Engineer: The target is an ATP-binding cassette domain-containing protein from Bacilli.

Target sequence: MPLHVLKDIHLEIEGKELFSLDKLTIEEGDVIGLIGKNGAGKTCLLRILSGELTDFSGSVSGKASTCFGGLRLTEDDLKSGGELAIANFLALLRLPTDLFLLDEPTTYLDNRNFKKVVAMIKRSPSSFCIASHDRALLEEVATKIWVIEQGKVKQYDCSYEDYLTERAYEISHYQSGSLSTVVGDEKLCAREN

Starting minibinder: MSEEEREERRKEFEESYKFFKENFDKILKNLRERYFPLSGLDEEGIEAYKQRVLEYIKEFFSE

Here is the predicted structure of the unmutated complex.
């Protein structure tokens, strides 16, 4: 049984569709990389998972306890040499929860502290959904990818490296193939931020 | 793992352990803003949680 299933979600903000999705799943041990342009709805999707955001159509089911443990560092956290950020992350991981929801957990970390965060995620038996533009983090830890692109959320059940290979293949076949599937303008903007 | 690497991890453990103990109230405040169940713990529950984190710090740096 999956920890969570999101089904037939449609989210509007101020009367405008932000995204829709057919089905997303979270299994035990998943480390989900959630990618998309700034403003595409990554934080909103995390808030749907946490239960903070309820004004959407569709369903979220599953028995997982969640923790929206935003490790988003303040400027003061960074001035302390990152020690507070690492301490917050260590403390977060000892919360009794099945799924951690992280929003940009490696922004402004130096290389030493980045490696600590990677190690903590890899050693954890919990599941993660990580909104991040940090390609190095996603390469190290992601086992599943959710992409918010052109108002749709799509799931790839693979590593970040395999996801990139699949996207390159899709772009190539879109340009030379049938009109039955449209990928649209995929600039890789989410990975270039 | 080399002896230099092992000593560096011991130093990091000692620094992280001390830092966590000295800053627990700030760390807890940050987590309570984002993890609702912590706000419902009594003093015994908070202390048990603190000890779980201290043990995890020990485990994390002992590899």
């Amino acid at each position: 049984m999956p920890l969570h299933v999101l089904k037939d979600i449609h989210l509007e903000i101020e009367g405008k569709e932000l995204f829709s999705l057919d089905k997303l799943t979270i299994e035990e041990g998943d480390v989900i990389g959630l990618i998309g342009k700034n403003g595409a709805g990554k934080t909103c999707l995390l808030r749907i998972l946490s239960g903070e955001l309820t004004d959407f159509s569709g369903s979220v089911s599953g028995k997982a306890s969640t923790c929206f443990g935003g490790l988003r560092l303040t400027e003061d956290d960074l001035k302390s040499g990152g020690e507070l950020a690492i301490a917050n992350f260590l403390a977060l991981l000892r919360l009794p929860t099945d799924l951690f929801l992280l929003d940009e957990p490696t922004t402004y970390l130096d290389n030493r502290n980045f490696k600590k965060v990677v190690a903590m995620i890899k050693r954890s038996p919990s599941s993660f959904c990580i909104a991040s533009h940090d390609r190095a983090l996603l390469e190290e830890v992601a086992t599943k990818i959710w992409v918010i692109e052109q108002g749709k959320v799509k799931q790839y059940d693979c590593s970040y490296e395999d996801y990139l290979t699949e996207r390159a293949y899709e772009i190539s076949h879109y340009q030379s193939g049938s009109l039955s599937t449209v990928v649209g303008d995929e600039k890789l903007c989410a990975r270039e931020n | 793992m080399s002896e230099e690497e092992r000593e560096e991890r011991r130093k990091e453990f000692e620094e992280s352990y001390k830092f966590f103990k000295e800053n627990f109230d700030k760390i807890l405040k940050n987590l309570r803003e984002r993890y609702f169940p912590l706000s419902g713990l009594d003093e015994e529950g908070i202390e048990a949680y603190k000890q779980r984190v201290l043990e995890y710090i020990k485990e994390f740096f002992s590899e």

Analyst: All structures and outcomes here are a model's predictions, plausible but unverified by measurement.

Engineer: Could V53T give the binder a tighter hold on the target?

Analyst: No, the predicted hold is far looser. Val53, in binder helix 2, packs against target Ala91 and Arg94. Threonine replaces a methyl with a hydroxyl, which may be costly to bury, and no reliable bound position emerges.

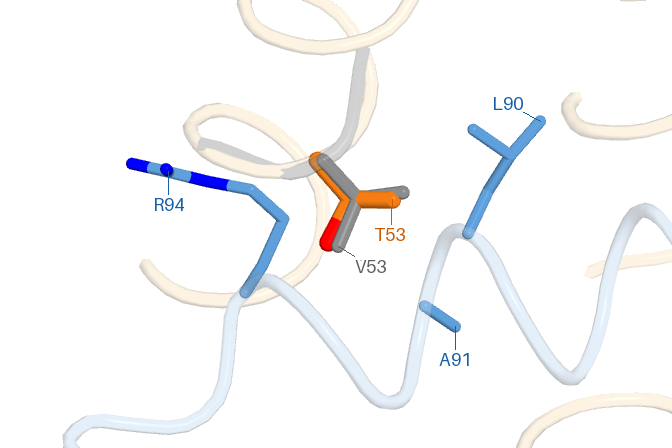
V53T near target Leu90, Ala91 and Arg94, with the old side chain gray, the new one orange and target residues blue. Throughout, dashed lines are the polar contacts of just the one model drawn; only those that persist from model to model count as bonds in the text.

Engineer: Does V53H weaken or strengthen the grip?

Analyst: It greatly weakens the modelled grip, leaving the binder's placement uncertain. Histidine is larger than threonine but also polar, suggesting that the spot beside target Ala91 prefers a compact, nonpolar group.

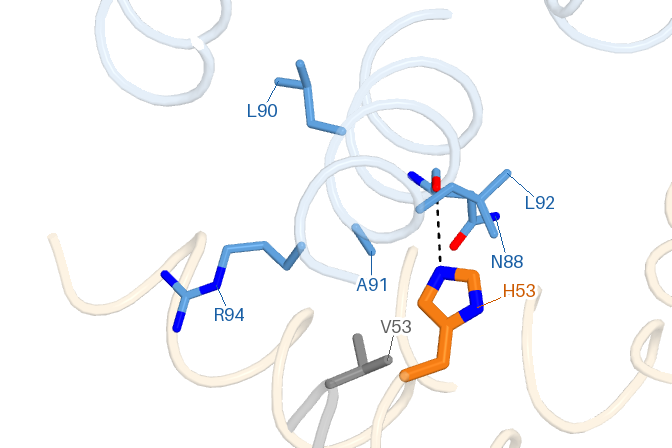
V53H near target Leu90, Ala91 and Arg94.

Engineer: How does binding shift, if at all, with E8Q+F19I+I57V+F60M?

Analyst: Predicted binding shifts sharply downward, with no dependable complex. Binder Glu8 has no steady contact, but Phe19 covers target Glu83, Leu84 and Ala87, Ile57 meets target Leu90, and Phe60 lies against target Lys116, Ala119, Met120 and Arg123. Shrinking all three probably thins the packing.

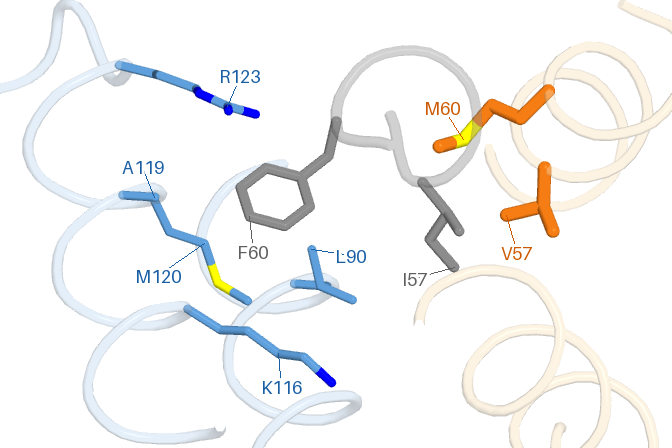
F60M and I57V, overlaid on the earlier pose, near target Leu90, Met120 and Arg123.

Engineer: True or false: with I27L, the binder no longer binds as well as the running best.

Analyst: True, it is predicted to bind less well. Ile27, in binder helix 1, rests on target Ala87. Leucine is similarly hydrophobic, so its different branching may matter, but the mutant's contacts are too uncertain to tell.

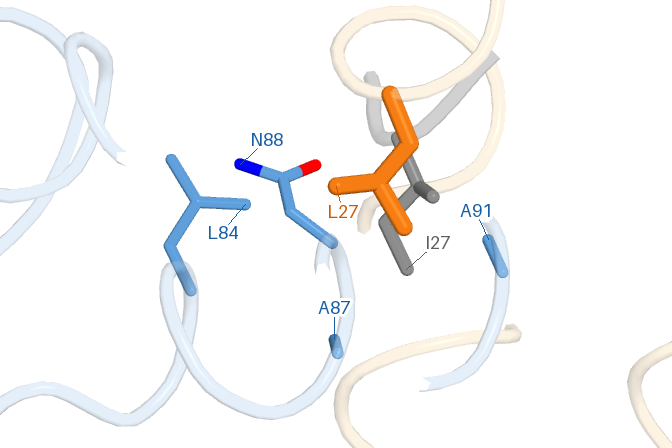
I27L near target Leu84, Ala87 and Asn88.

Engineer: Does E12Y+F19L+L38R+R52V reduce affinity?

Analyst: Yes, computed affinity falls steeply, and no clear docking remains. The binder gives up Glu12's salt bridges to target Arg112 and Lys116, the Phe19 ring, and the arginine that hydrogen-bonds to target Arg94's backbone. A charge also replaces the loop leucine against target Leu95. Any of these could contribute.

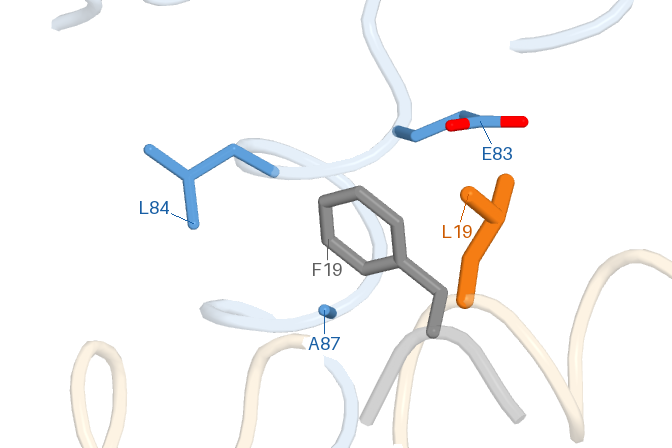
F19L, overlaid on the earlier pose, near target Glu83, Leu84 and Ala87.

Engineer: If the running best acquires F20E+R34F+Y35A+E63Q, which way does binding move?

Analyst: Far downward, the model predicts, without a settled pose. Binder Phe20 and Arg34 only graze the target. The likelier costs are losing Tyr35's ring against target Leu95 and Glu63's salt bridge to target Arg123.

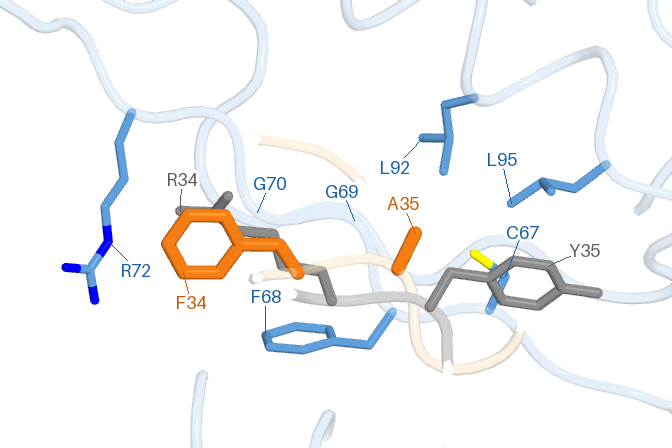
Y35A and R34F near target Gly69, Leu92 and Leu95.

Engineer: Could I27S+N30V+Y49E+Y56E tighten the hold?

Analyst: No, the expected hold is much looser, and the placement unresolved. In binder helix 2, Tyr49 lies against target Ala91, Arg94 and Leu95, and Tyr56 against target Leu90, Leu93 and Arg94. Glutamates probably suit this largely nonpolar surface poorly despite the arginine, while serine offers target Ala87 less packing.

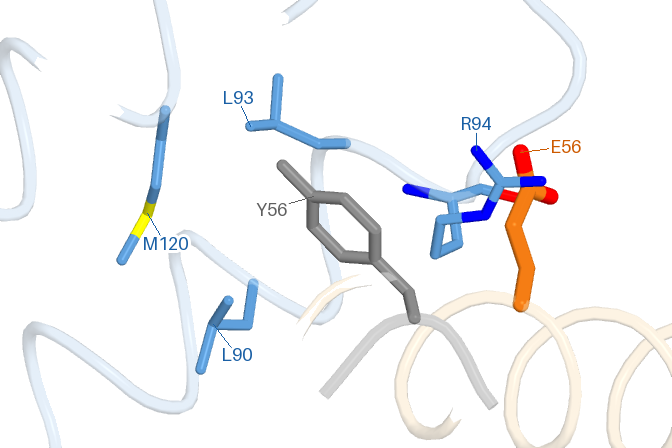
Y56E, overlaid on the earlier pose, near target Leu90, Leu93 and Arg94.

Engineer: Does R9G+E12P+F19L+R52Y strengthen or weaken the grip?

Analyst: It severely weakens the predicted grip, with no trustworthy arrangement. Removing binder Arg9 might ease repulsion from target Arg123, but glycine and proline both tend to destabilize helices, and binder Glu12's salt bridges disappear too.

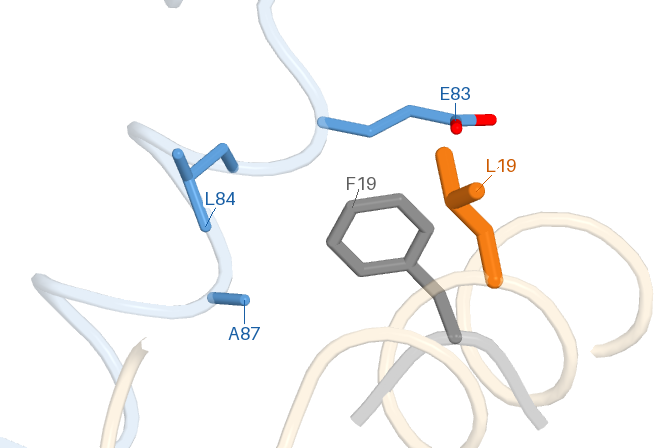
F19L, overlaid on the earlier pose, beside target Glu83, Leu84 and Ala87.

Engineer: How does binding shift with F19S+L31K+Y49F+Y56D?

Analyst: It shifts far downward in the model, and the new contacts are unclear. Binder Leu31 packs against target Ala91 and Leu92, so lysine there, like aspartate near target Leu90, may bury a charge. The milder loss of binder Tyr49's hydroxyl cannot be judged separately.

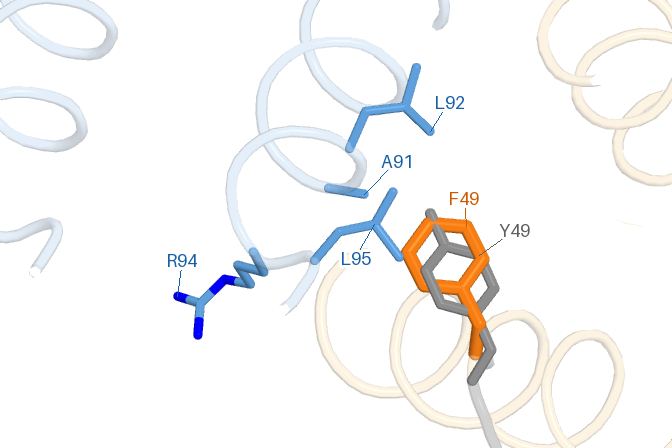
Y49F near target Ala91, Arg94 and Leu95.

Engineer: True or false: L31A+Y49P+Y56T+I57M binds less well than the running best.

Analyst: True, predicted binding is much weaker, with no convincing pose. Alanine and threonine offer less surface to the target's Leu90 to Arg94 stretch, while proline removes a contacting ring and may distort binder helix 2.

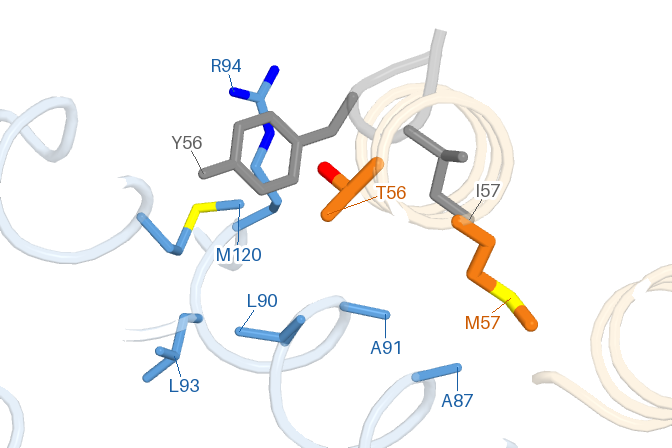
Y56T and I57M near target Leu90, Leu93 and Arg94.

Engineer: Does L31Y+R52M+V53A+E63K reduce affinity?

Analyst: Yes, expected affinity drops heavily, and the docking is uncertain. Around target Ala91, tyrosine may crowd one spot while alanine underfills another. Lysine also puts a like charge in place of target Arg123's salt-bridge partner.

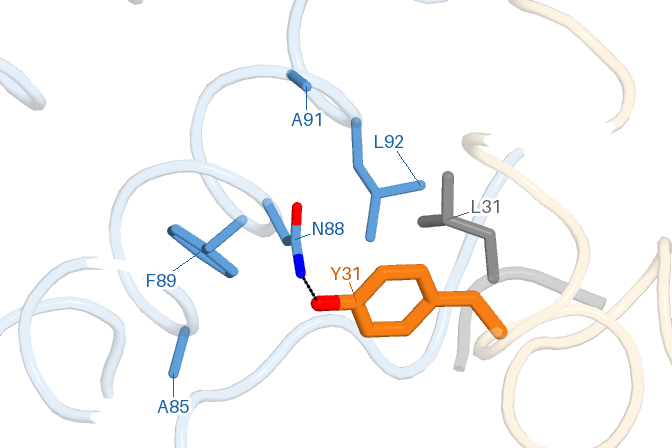
L31Y near target Asn88, Ala91 and Leu92.

Engineer: If the running best acquires S16M, which way does binding move?

Analyst: Strongly upward, by prediction. Ser16, in binder helix 1, makes no steady contact, whereas methionine reaches target Glu83, Ile86, Ala87 and Leu90. Its long, flexible, nonpolar side chain apparently fills space that serine leaves empty. This mutant replaces the starting design as the running best.

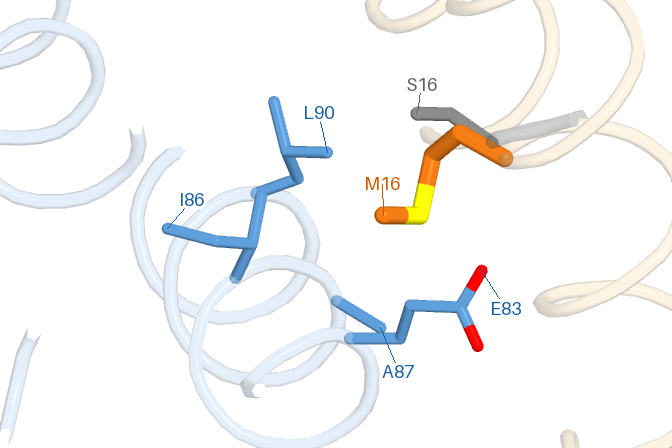
S16M near target Glu83, Ile86, Ala87 and Leu90.

Engineer: Could adding I27V+Y35F+Y49W+F61Y give a tighter hold?

Analyst: Yes, the modelled hold is tighter, and all four carry forward. In the binder's loop, Phe35 trades tyrosine's contact with target Leu95 for target Cys67 through Leu71 and Leu92, perhaps because a ring without a hydroxyl is easier to bury. Neighboring Phe36 gains a backbone-to-backbone hydrogen bond with target Phe68.

Binder Val27, beta-branched like isoleucine, still meets target Ala87. Trp49 preserves tyrosine's packing and its hydrogen bond to target Ala91's backbone. Tyr61 only brushes target Ile86 and Lys116, whereas phenylalanine packs against that lysine. No single substitution can take the credit.

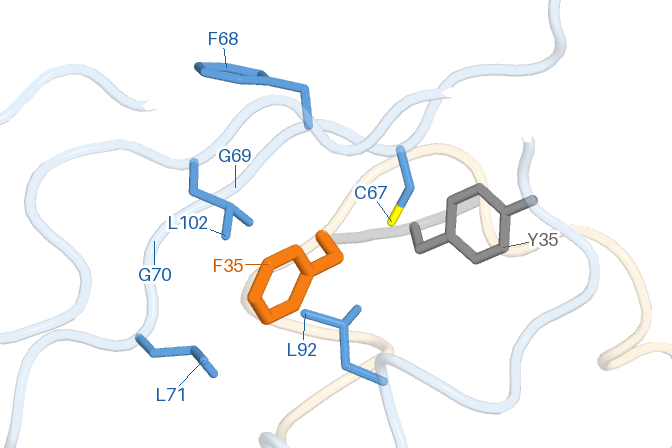
Y35F near target Cys67 through Leu71 and Leu92.

Engineer: Does F19H+F20M+L31I+R34Q weaken or strengthen the grip?

Analyst: It weakens the predicted grip. Binder His19 retains target Glu83 but loses Leu84 and Ala87. Binder Arg34 has a salt bridge to target Asp77 in the running best, which glutamine exchanges for packing and a backbone hydrogen bond at target Arg72. These losses seem to outweigh Met20's closer contact with target Ala87, while binder Ile31 keeps leucine's partners.

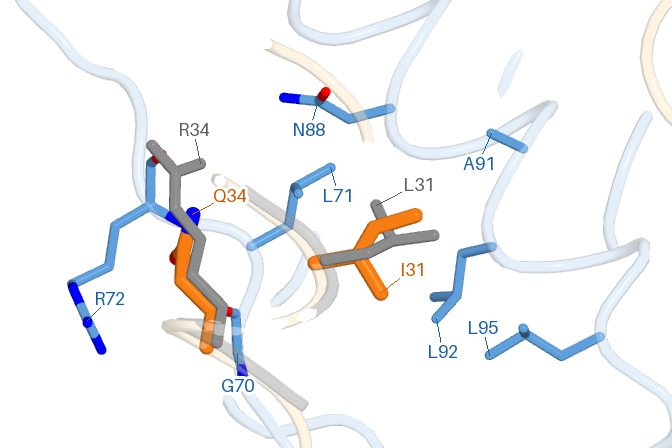
R34Q and L31I near target Arg72, Ala91 and Leu92.

Engineer: How does binding shift with F20W+R34A+L41N+V53P?

Analyst: Computed binding falls a long way, and the binder cannot be placed reliably. Alanine cannot pair with target Asp77, asparagine is a polar substitute for the leucine against target Leu95, and proline probably disrupts binder helix 2 where it meets target Leu90, Ala91 and Arg94.

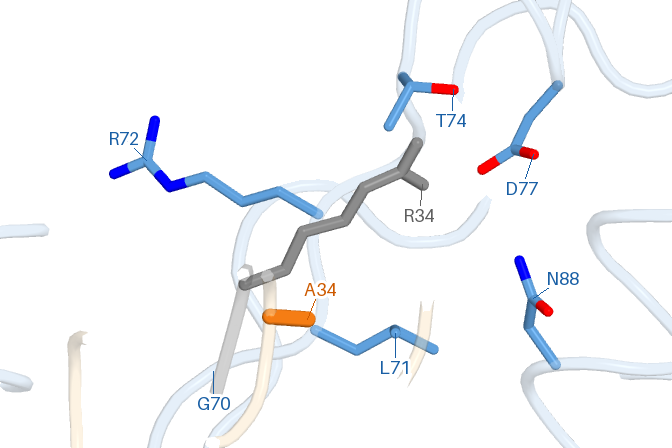
R34A near target Arg72, Thr74 and Asp77.

Engineer: True or false: with F19L+F36L+L38Q+L41Y, binding falls below the running best.

Analyst: True, it is predicted to fall far below. Binder Leu19 keeps target Glu83 and Leu84 but misses Ala87. In the binder's loop, Leu36 loses the hydrogen bond to target Phe68 and Gln38 has no steady contact, though Tyr41 still meets target Leu95. Since that bond joins backbones, its loss suggests a shifted loop.

Binder Phe60's backbone also loses its hydrogen bond to target Arg123. New contacts from binder Asn23 to target Leu84 and binder Tyr61 to target Lys116 apparently fail to compensate.

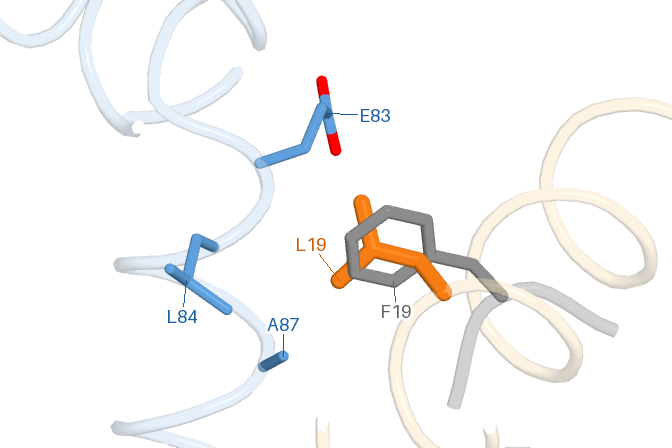
F19L near target Glu83, Leu84 and Ala87.

Engineer: Which design is best overall?

Analyst: The one carrying S16M+I27V+Y35F+Y49W+F61Y, with a confidently modelled interface and far better predicted binding than the start.

Final sequence: MSEEEREERRKEFEEMYKFFKENFDKVLKNLRERFFPLSGLDEEGIEAWKQRVLEYIKEFYSE

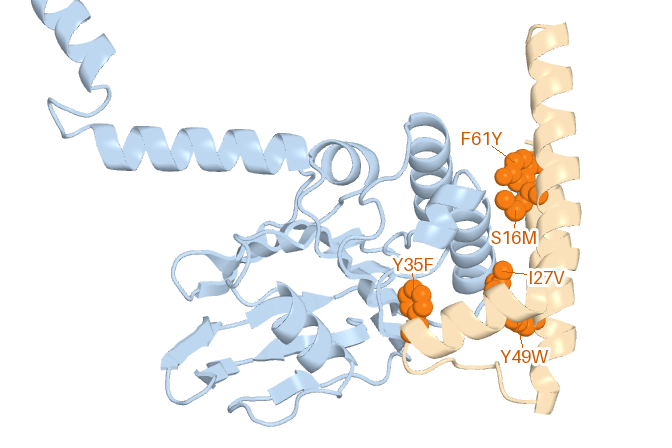
The final complex, with the target pale blue, the binder pale orange and side chains that differ from the start as orange spheres.

Engineer: What does this target want from a binder?

Analyst: The predictions favor nonpolar coverage of the target from Glu83 to Leu95. On the binder, that means methionine at 16, the clearest individual gain, beta-branched hydrophobic residues at 27 and 53, aliphatic ones at 31 and 57, and aromatic rings at 19, 49 and 56.

Around that core, they favor binder Phe35 and Phe36 beside the target's Phe68 strand, Phe60 against target Met120 and its neighbors, Glu12 paired with target Arg112 and Lys116, and Arg34 with target Asp77.

They disfavor polar residues at binder position 53 and leucine at 27. Grouped substitutions also argue, less directly, against shrinking the contacting rings, placing charges on the nonpolar face and putting proline in either helix.